Tuning a nanobody against a Bosea DUF6894 protein

The target is a DUF6894 domain-containing protein from Bosea, possibly just one domain of it: MPKFRVTSNDPQGSSRQSIDYPSEQAASDDAQRSLADMAKDALPDGKRAHFKVRVEDQAGEEVYCGSLDFQGHGREKREGRDTTES

The starting binder is a nanobody: QVQLVESGGGLVQPGGSLRLSCAASGFPRNQFRRYVMGWFRQAPGQGLEAVAAILAFFHATYYADSVKGRFTISRDNSKNTLYLQMNSLRAEDTAVYYCAALEDPTNFDPSDADYWGQGTLVTVSS

Folding the sequences together gives this model.
């Protein structure tokens, strides 16, 4: 089976691993699933977070790259119906 | 400190099944998921052999040819636990099975492991 270089990034850091997949599609599919799983495991902390995965073949050519950008906010505070605080 | 504790070993007849577990503790918050986790085994009088491994984020797996189709590795990052389901066991599967954590291996070689469990004995005998 062909070997691929797989890289992942989340707010806690990065990881780089090499593993055999039966195809480029299998590697790309697993990277996509892993991207979603990283976000699921790292959230919720109520903060903005960025997640990235990258798959390269043995020649160093990128065969897949995916990212997720999470940002959210809760209800904005109101004090006497004033919303102008910084 | 990081600790890996295996369980689930024992005596089983040929053709039987066992499920090994490896409980990890002492990892900093959310760091277990960053390790490639693997199972290694050592039969009496022999060196360590890589049995199976599962990547940190990509969930891709490796199996030694001798166990493909019979063994299944899995992990639960929410419980910091690694599993090995062993089906259709054979006498040659008799060994001490070790759980290992590998931060950034290029191969699944014993020298790449950062942490080891104490081992659990699996005996396949009539």
């Amino acid at each position: 089976m062909p070997k691929f270089r797989v890289t992942s990034n989340d707010p806690q850091g990065s990881s780089r691993q090499s593993i055999d997949y039966p195809s480029e599609q299998a590697a790309s599919d697993d990277a996509q699933r892993s991207l979603a799983d990283m976000a699921k495991d790292a959230l919720p902390d109520g903060k903005r977070a960025h997640f990235k995965v990258r798959v390269e073949d043995q020649a160093g050519e990128e065969v897949y790259c995916g990212s997720l950008d999470f940002q959210g906010h809760g209800r904005e505070k109101r004090e006497g119906r004033d919303t102008t605080e910084s | 400190q990081v600790q890996l504790v295996e369980s689930g070993g024992g005596l089983v007849q040929p053709g039987g099944s066992l499920r090994l577990s490896c409980a990890a503790s002492g990892f900093p918050r959310n760091q277990f998921r960053r390790y490639v986790m693997g199972w290694f085994r050592q039969a009496p009088g022999q060196g360590l052999e890589a049995v199976a491994a599962i990547l940190a984020f990509f969930h891709a797996t490796y199996y030694a040819d001798s166990v493909k189709g019979r063994f299944t590795i899995s992990r639960d990052n929410s419980k910091n636990t690694l599993y090995l389901q062993m089906n259709s066991l054979r006498a040659e599967d008799t060994a001490v099975y070790y759980c290992a954590a590998l931060e950034d291996p290029t191969n699944f070689d014993p020298s790449d492991a950062d942490y080891w469990g104490q081992g659990t004995l699996v005996t396949v005998s009539s």

The site combines strands and a helix. The target's strand residues include R5 to S8, G13 to D20 and V53, with Q12 in a loop, and its helical part runs from D30 to M38. Numbering is sequential along each chain, with no antibody scheme.

Nothing here is measured: all structures and effects on binding are model predictions. Each candidate mutates the incumbent, the best binder so far.

The first candidate pairs L55Q with F58I in CDR2, and this lowers predicted affinity. It makes a hydrophobic position polar and removes an aromatic ring. Neither it nor the starting binder has a reliable pose on the target, so contacts cannot explain the loss.

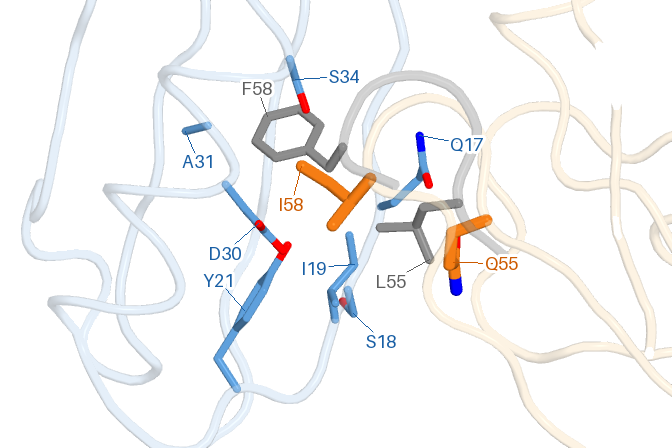
Binder mutations L55Q and F58I with target Q17, I19 and S34, showing old side chains in gray, new ones in orange and target residues in blue. These views use one predicted model apiece and draw its polar contacts as dashes; some don't hold up in repeat predictions, and the text doesn't count them.

The variant with V36I in CDR1 and F58S is predicted to bind less strongly than the incumbent. Position 36 grows while position 58 turns small and polar. The pose stays uncertain, and either change could be responsible.

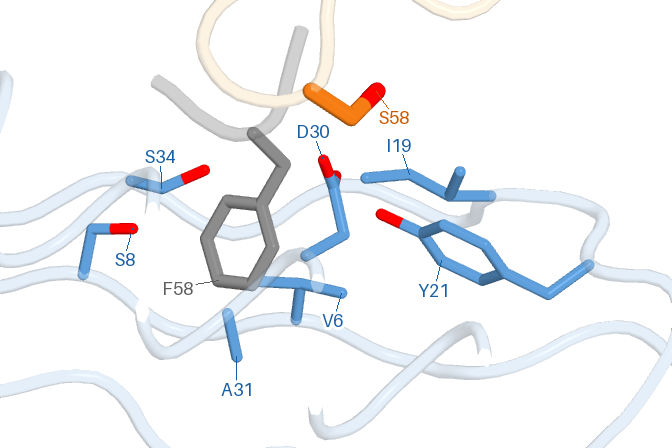
F58S with target V6, I19 and S34.

For the binder carrying F58Y, modelled association is disfavored. Tyrosine only adds a hydroxyl, which hints that this position prefers a nonpolar ring, though there is no dependable pose to check.

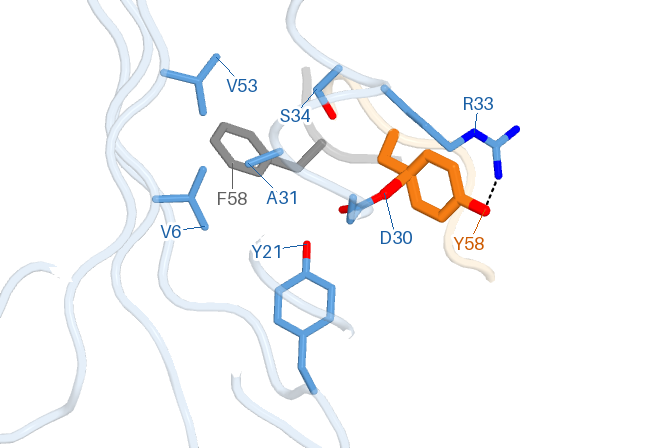
F58Y with target V6, A31 and V53.

Combining Q31G in CDR1 with F57I in CDR2 gives predicted affinity similar to the incumbent's. Removing an amide and swapping a ring for a branched chain leaves the placement unresolved, and neither mutation is kept.

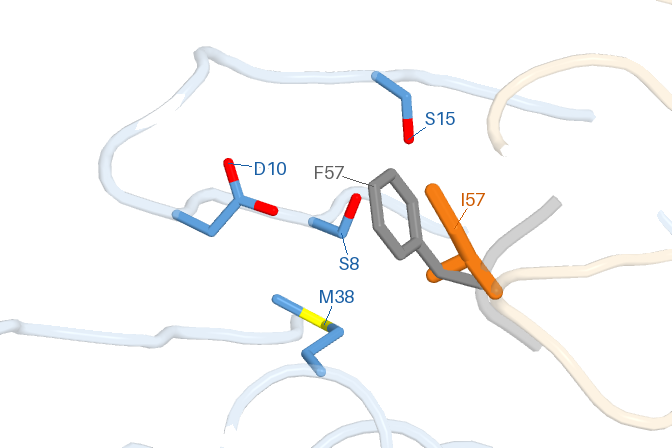
F57I with target S8, D10, S15 and M38.

When F58Y is introduced with P105T in CDR3, computed binding is essentially unchanged, and the incumbent stays. Since F58Y alone does worse, replacing the rigid proline may offset its cost, but no trustworthy structure shows how.

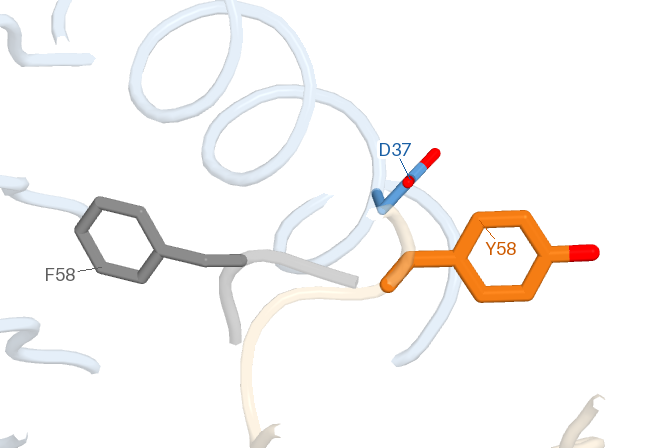
F58Y with target D37, the old binder laid onto the new pose.

Here's what T106I does to this binder: it leaves predicted affinity about the same. This CDR3 position seems to tolerate trading its hydroxyl for more hydrocarbon, but no clear pose emerges and the mutation is dropped.

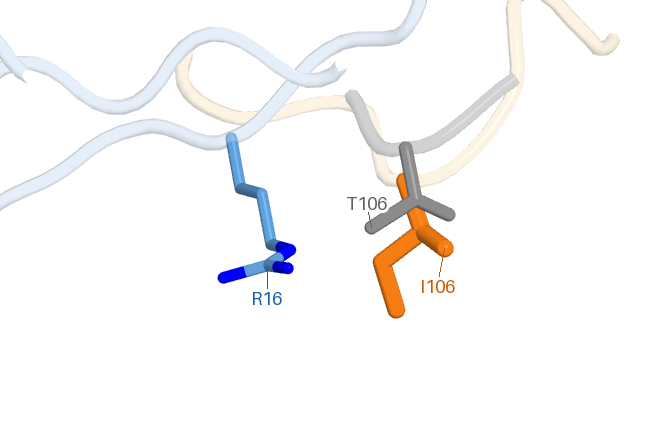
T106I with target R16, the old binder laid onto the new pose.

The F58Y and A60L variant is expected to bind less strongly than the incumbent. A larger hydrophobic residue nearby in CDR2 does not rescue the tyrosine, and the contacts remain unknown.

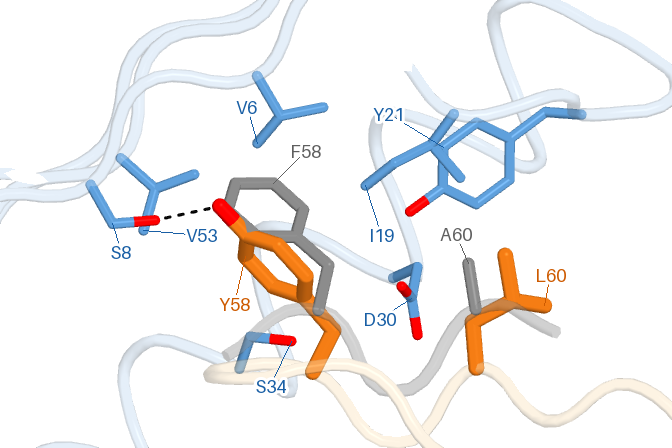
F58Y and A60L with target I19, Y21 and D30.

With R33D in the binder's CDR1, predicted association is disfavored. The charge flips from positive to negative, which might sit badly among the site's aspartates. Without a settled pose, that is a guess.

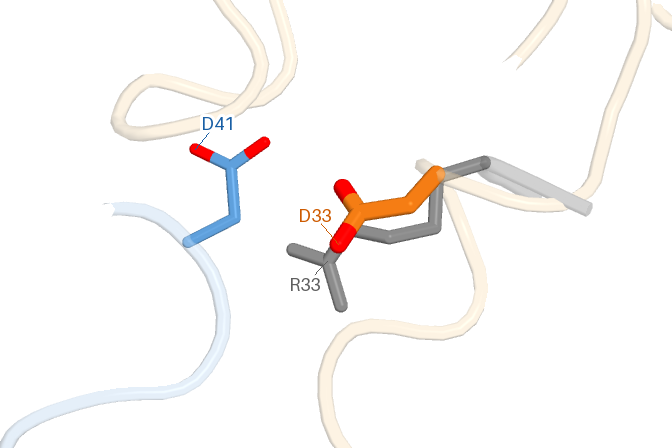
R33D with target D41.

Variant D104I has about the same computed affinity as the incumbent and is not kept. It replaces a CDR3 negative charge with hydrocarbon, in a binder still too uncertainly placed to interpret.

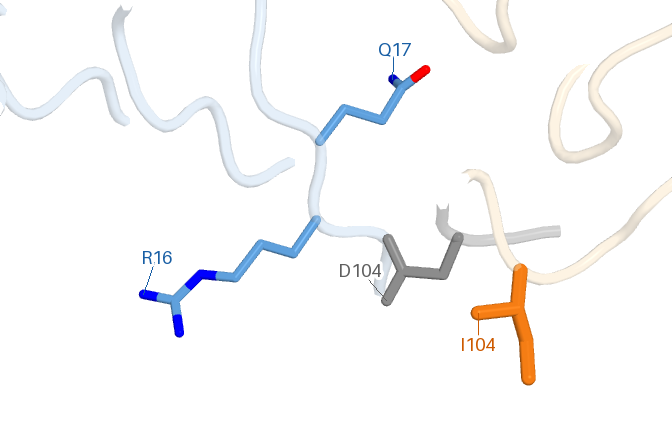
D104I with target R16 and Q17.

When F57S and F108T are introduced, modelled binding is weakened. CDR2 and CDR3 each trade a ring for a small polar group. Lost hydrophobic surface is a plausible cause, though no reliable contacts support it.

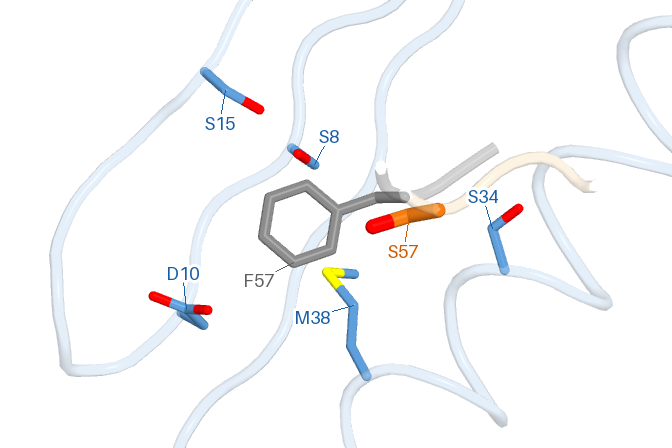
F57S with target S8, S34 and M38.

F58V on its own lowers predicted affinity. Valine is nonpolar but smaller than phenylalanine, so size or ring shape probably matters too. The pose is still unresolved, and the starting binder remains the incumbent.

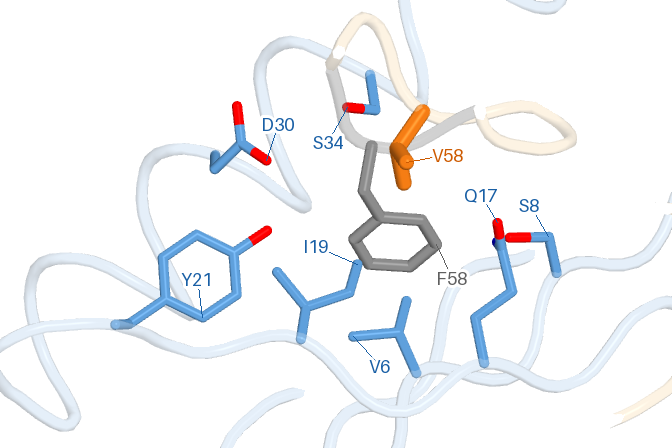
F58V with target V6, I19 and S34.

The variant with R34L in CDR1 and P105Y in CDR3 is predicted to bind more strongly, and it takes up a well-defined pose. Binder L34 rests against target Q12 and G13. The backbone of binder Y105 hydrogen-bonds to target R5 and to the backbone of target R16 and S18.

Proline lacks a backbone NH, so replacing it may let CDR3 pair with the target strand, while leucine may fit the turn better than a long, charged arginine. Neither is tested alone, and the earlier candidate with P105T lost the proline without settling into a pose. Both mutations carry forward.

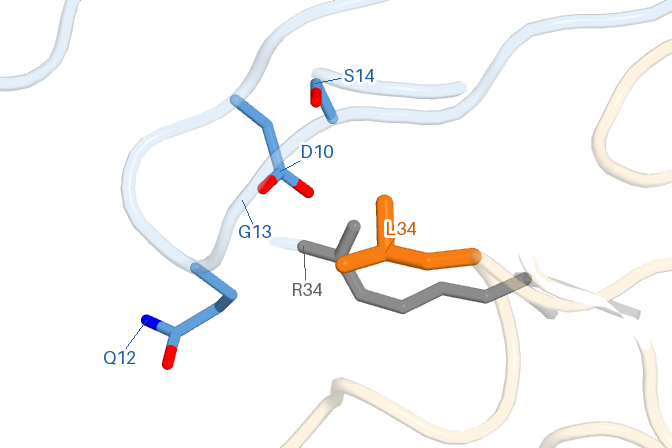
R34L with target D10, Q12, G13 and S14.

For the binder carrying A56G, computed association is disfavored relative to the new incumbent. The backbone of A56, in CDR2, hydrogen-bonds to target Q17, but with glycine the whole pose becomes uncertain. Glycine could make the same bond, so the likelier problem is a more flexible loop. Alanine stays.

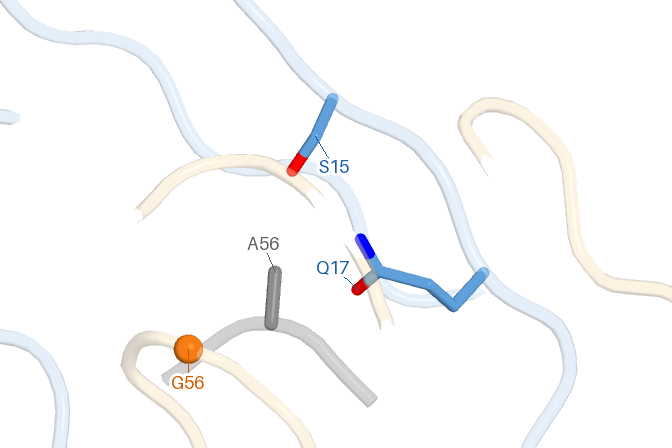
A56G with target S15 and Q17.

Variant V36A has higher predicted affinity and becomes the incumbent. In CDR1, valine presses against target Q17, whereas alanine only grazes it, and binder R33 gains a contact with target A42. A smaller side chain may relieve crowding around Q17. That would fit the earlier loss with the larger V36I, although F58S confounds that comparison.

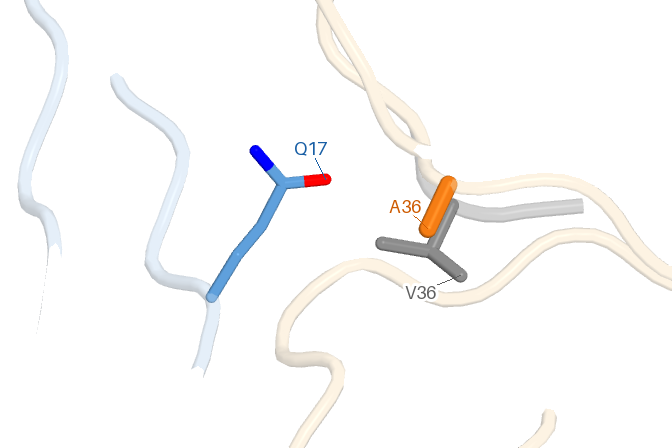
V36A with target Q17.

When F57I is introduced into this incumbent, predicted binding improves greatly, and the mutation is kept. Isoleucine has the same partners as phenylalanine, lying against target S8 and M38 and hydrogen-bonding through its backbone to target S34. The difference appears next door, where binder F58 leaves target D30 and gains T7, S8 and V53 on the target's strands. Meanwhile binder R33 loses target A42, and binder Y105 loses its bond to target R5.

The smaller residue at 57 may let the neighboring ring seat more deeply between helix and strands. F57I brought no gain alongside Q31G, so its benefit may depend on the intervening mutations, or Q31G may have masked it.

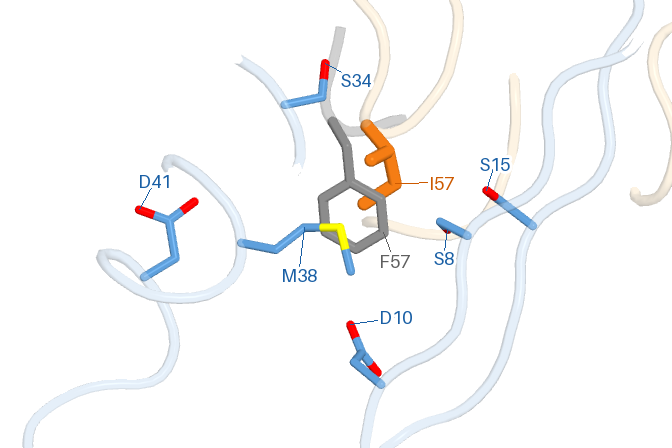
F57I with target S8, S34 and M38.

Here's what L34A and Y62I do together: they sharply lower predicted affinity. Binder L34 covers target Q12, G13 and S14, while alanine only brushes S14 and S15. In CDR2, Y62 hydrogen-bonds to the side chain and backbone of target D20, whereas isoleucine has no hydroxyl and makes no lasting contact.

Binder H59 and A60 also lose their packing against target D30 and I19, respectively. Binder N30 gains a bond to the backbone of target S14, and binder Q31 now uses its own backbone to bond to that of target Q12, apparently without compensating. The loss cannot be pinned on one mutation, and neither is kept.

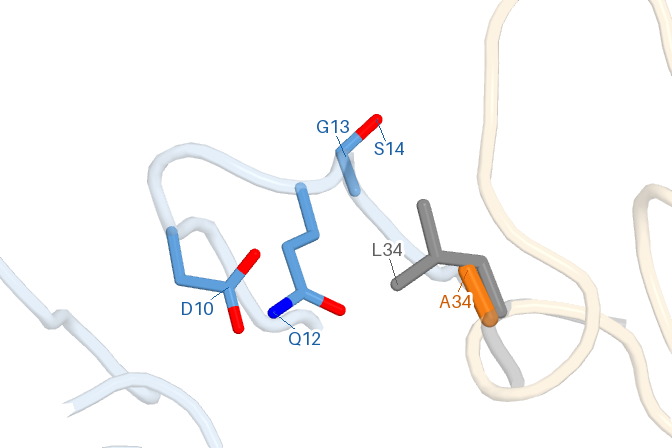
L34A with target Q12, G13 and S14.

The best design carries R34L, V36A, F57I and P105Y, has a confidently modelled interface, and is predicted to bind far better than the start: QVQLVESGGGLVQPGGSLRLSCAASGFPRNQFRLYAMGWFRQAPGQGLEAVAAILAIFHATYYADSVKGRFTISRDNSKNTLYLQMNSLRAEDTAVYYCAALEDYTNFDPSDADYWGQGTLVTVSS

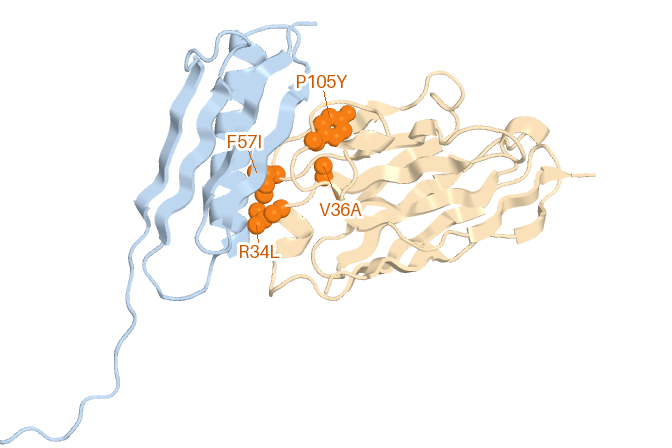
The final complex, with the target pale blue, the binder pale orange and side chains that differ from the start as orange spheres.

The predictions favor a binder whose CDR2 lays hydrophobic side chains between the target's strands and helix. Binder L55 and A60 meet target I19, a branched I57 meets target S8 and M38, and the F58 ring reaches target V6, I19, A31 and V53. Polar groups border this core: binder H59 hydrogen-bonds to target D30, R33, S34 and D37, and binder Y62 to target D20.

In CDR1, the favored arrangement has leucine at 34 against the target's turn, a small residue at 36, Q31 bonding to target Q12, and R33 forming a salt bridge with target D10. In CDR3, it has a backbone at 105 that can pair with the target strand. Binder D104 forms salt bridges with target R5 and R16, though their value is uncertain, since replacing it in the starting binder changes little.

The predictions argue against glycine at binder position 56, aspartate at 33, and a smaller or more polar residue at 58. They also warn strongly against trimming L34 and giving up Y62 together.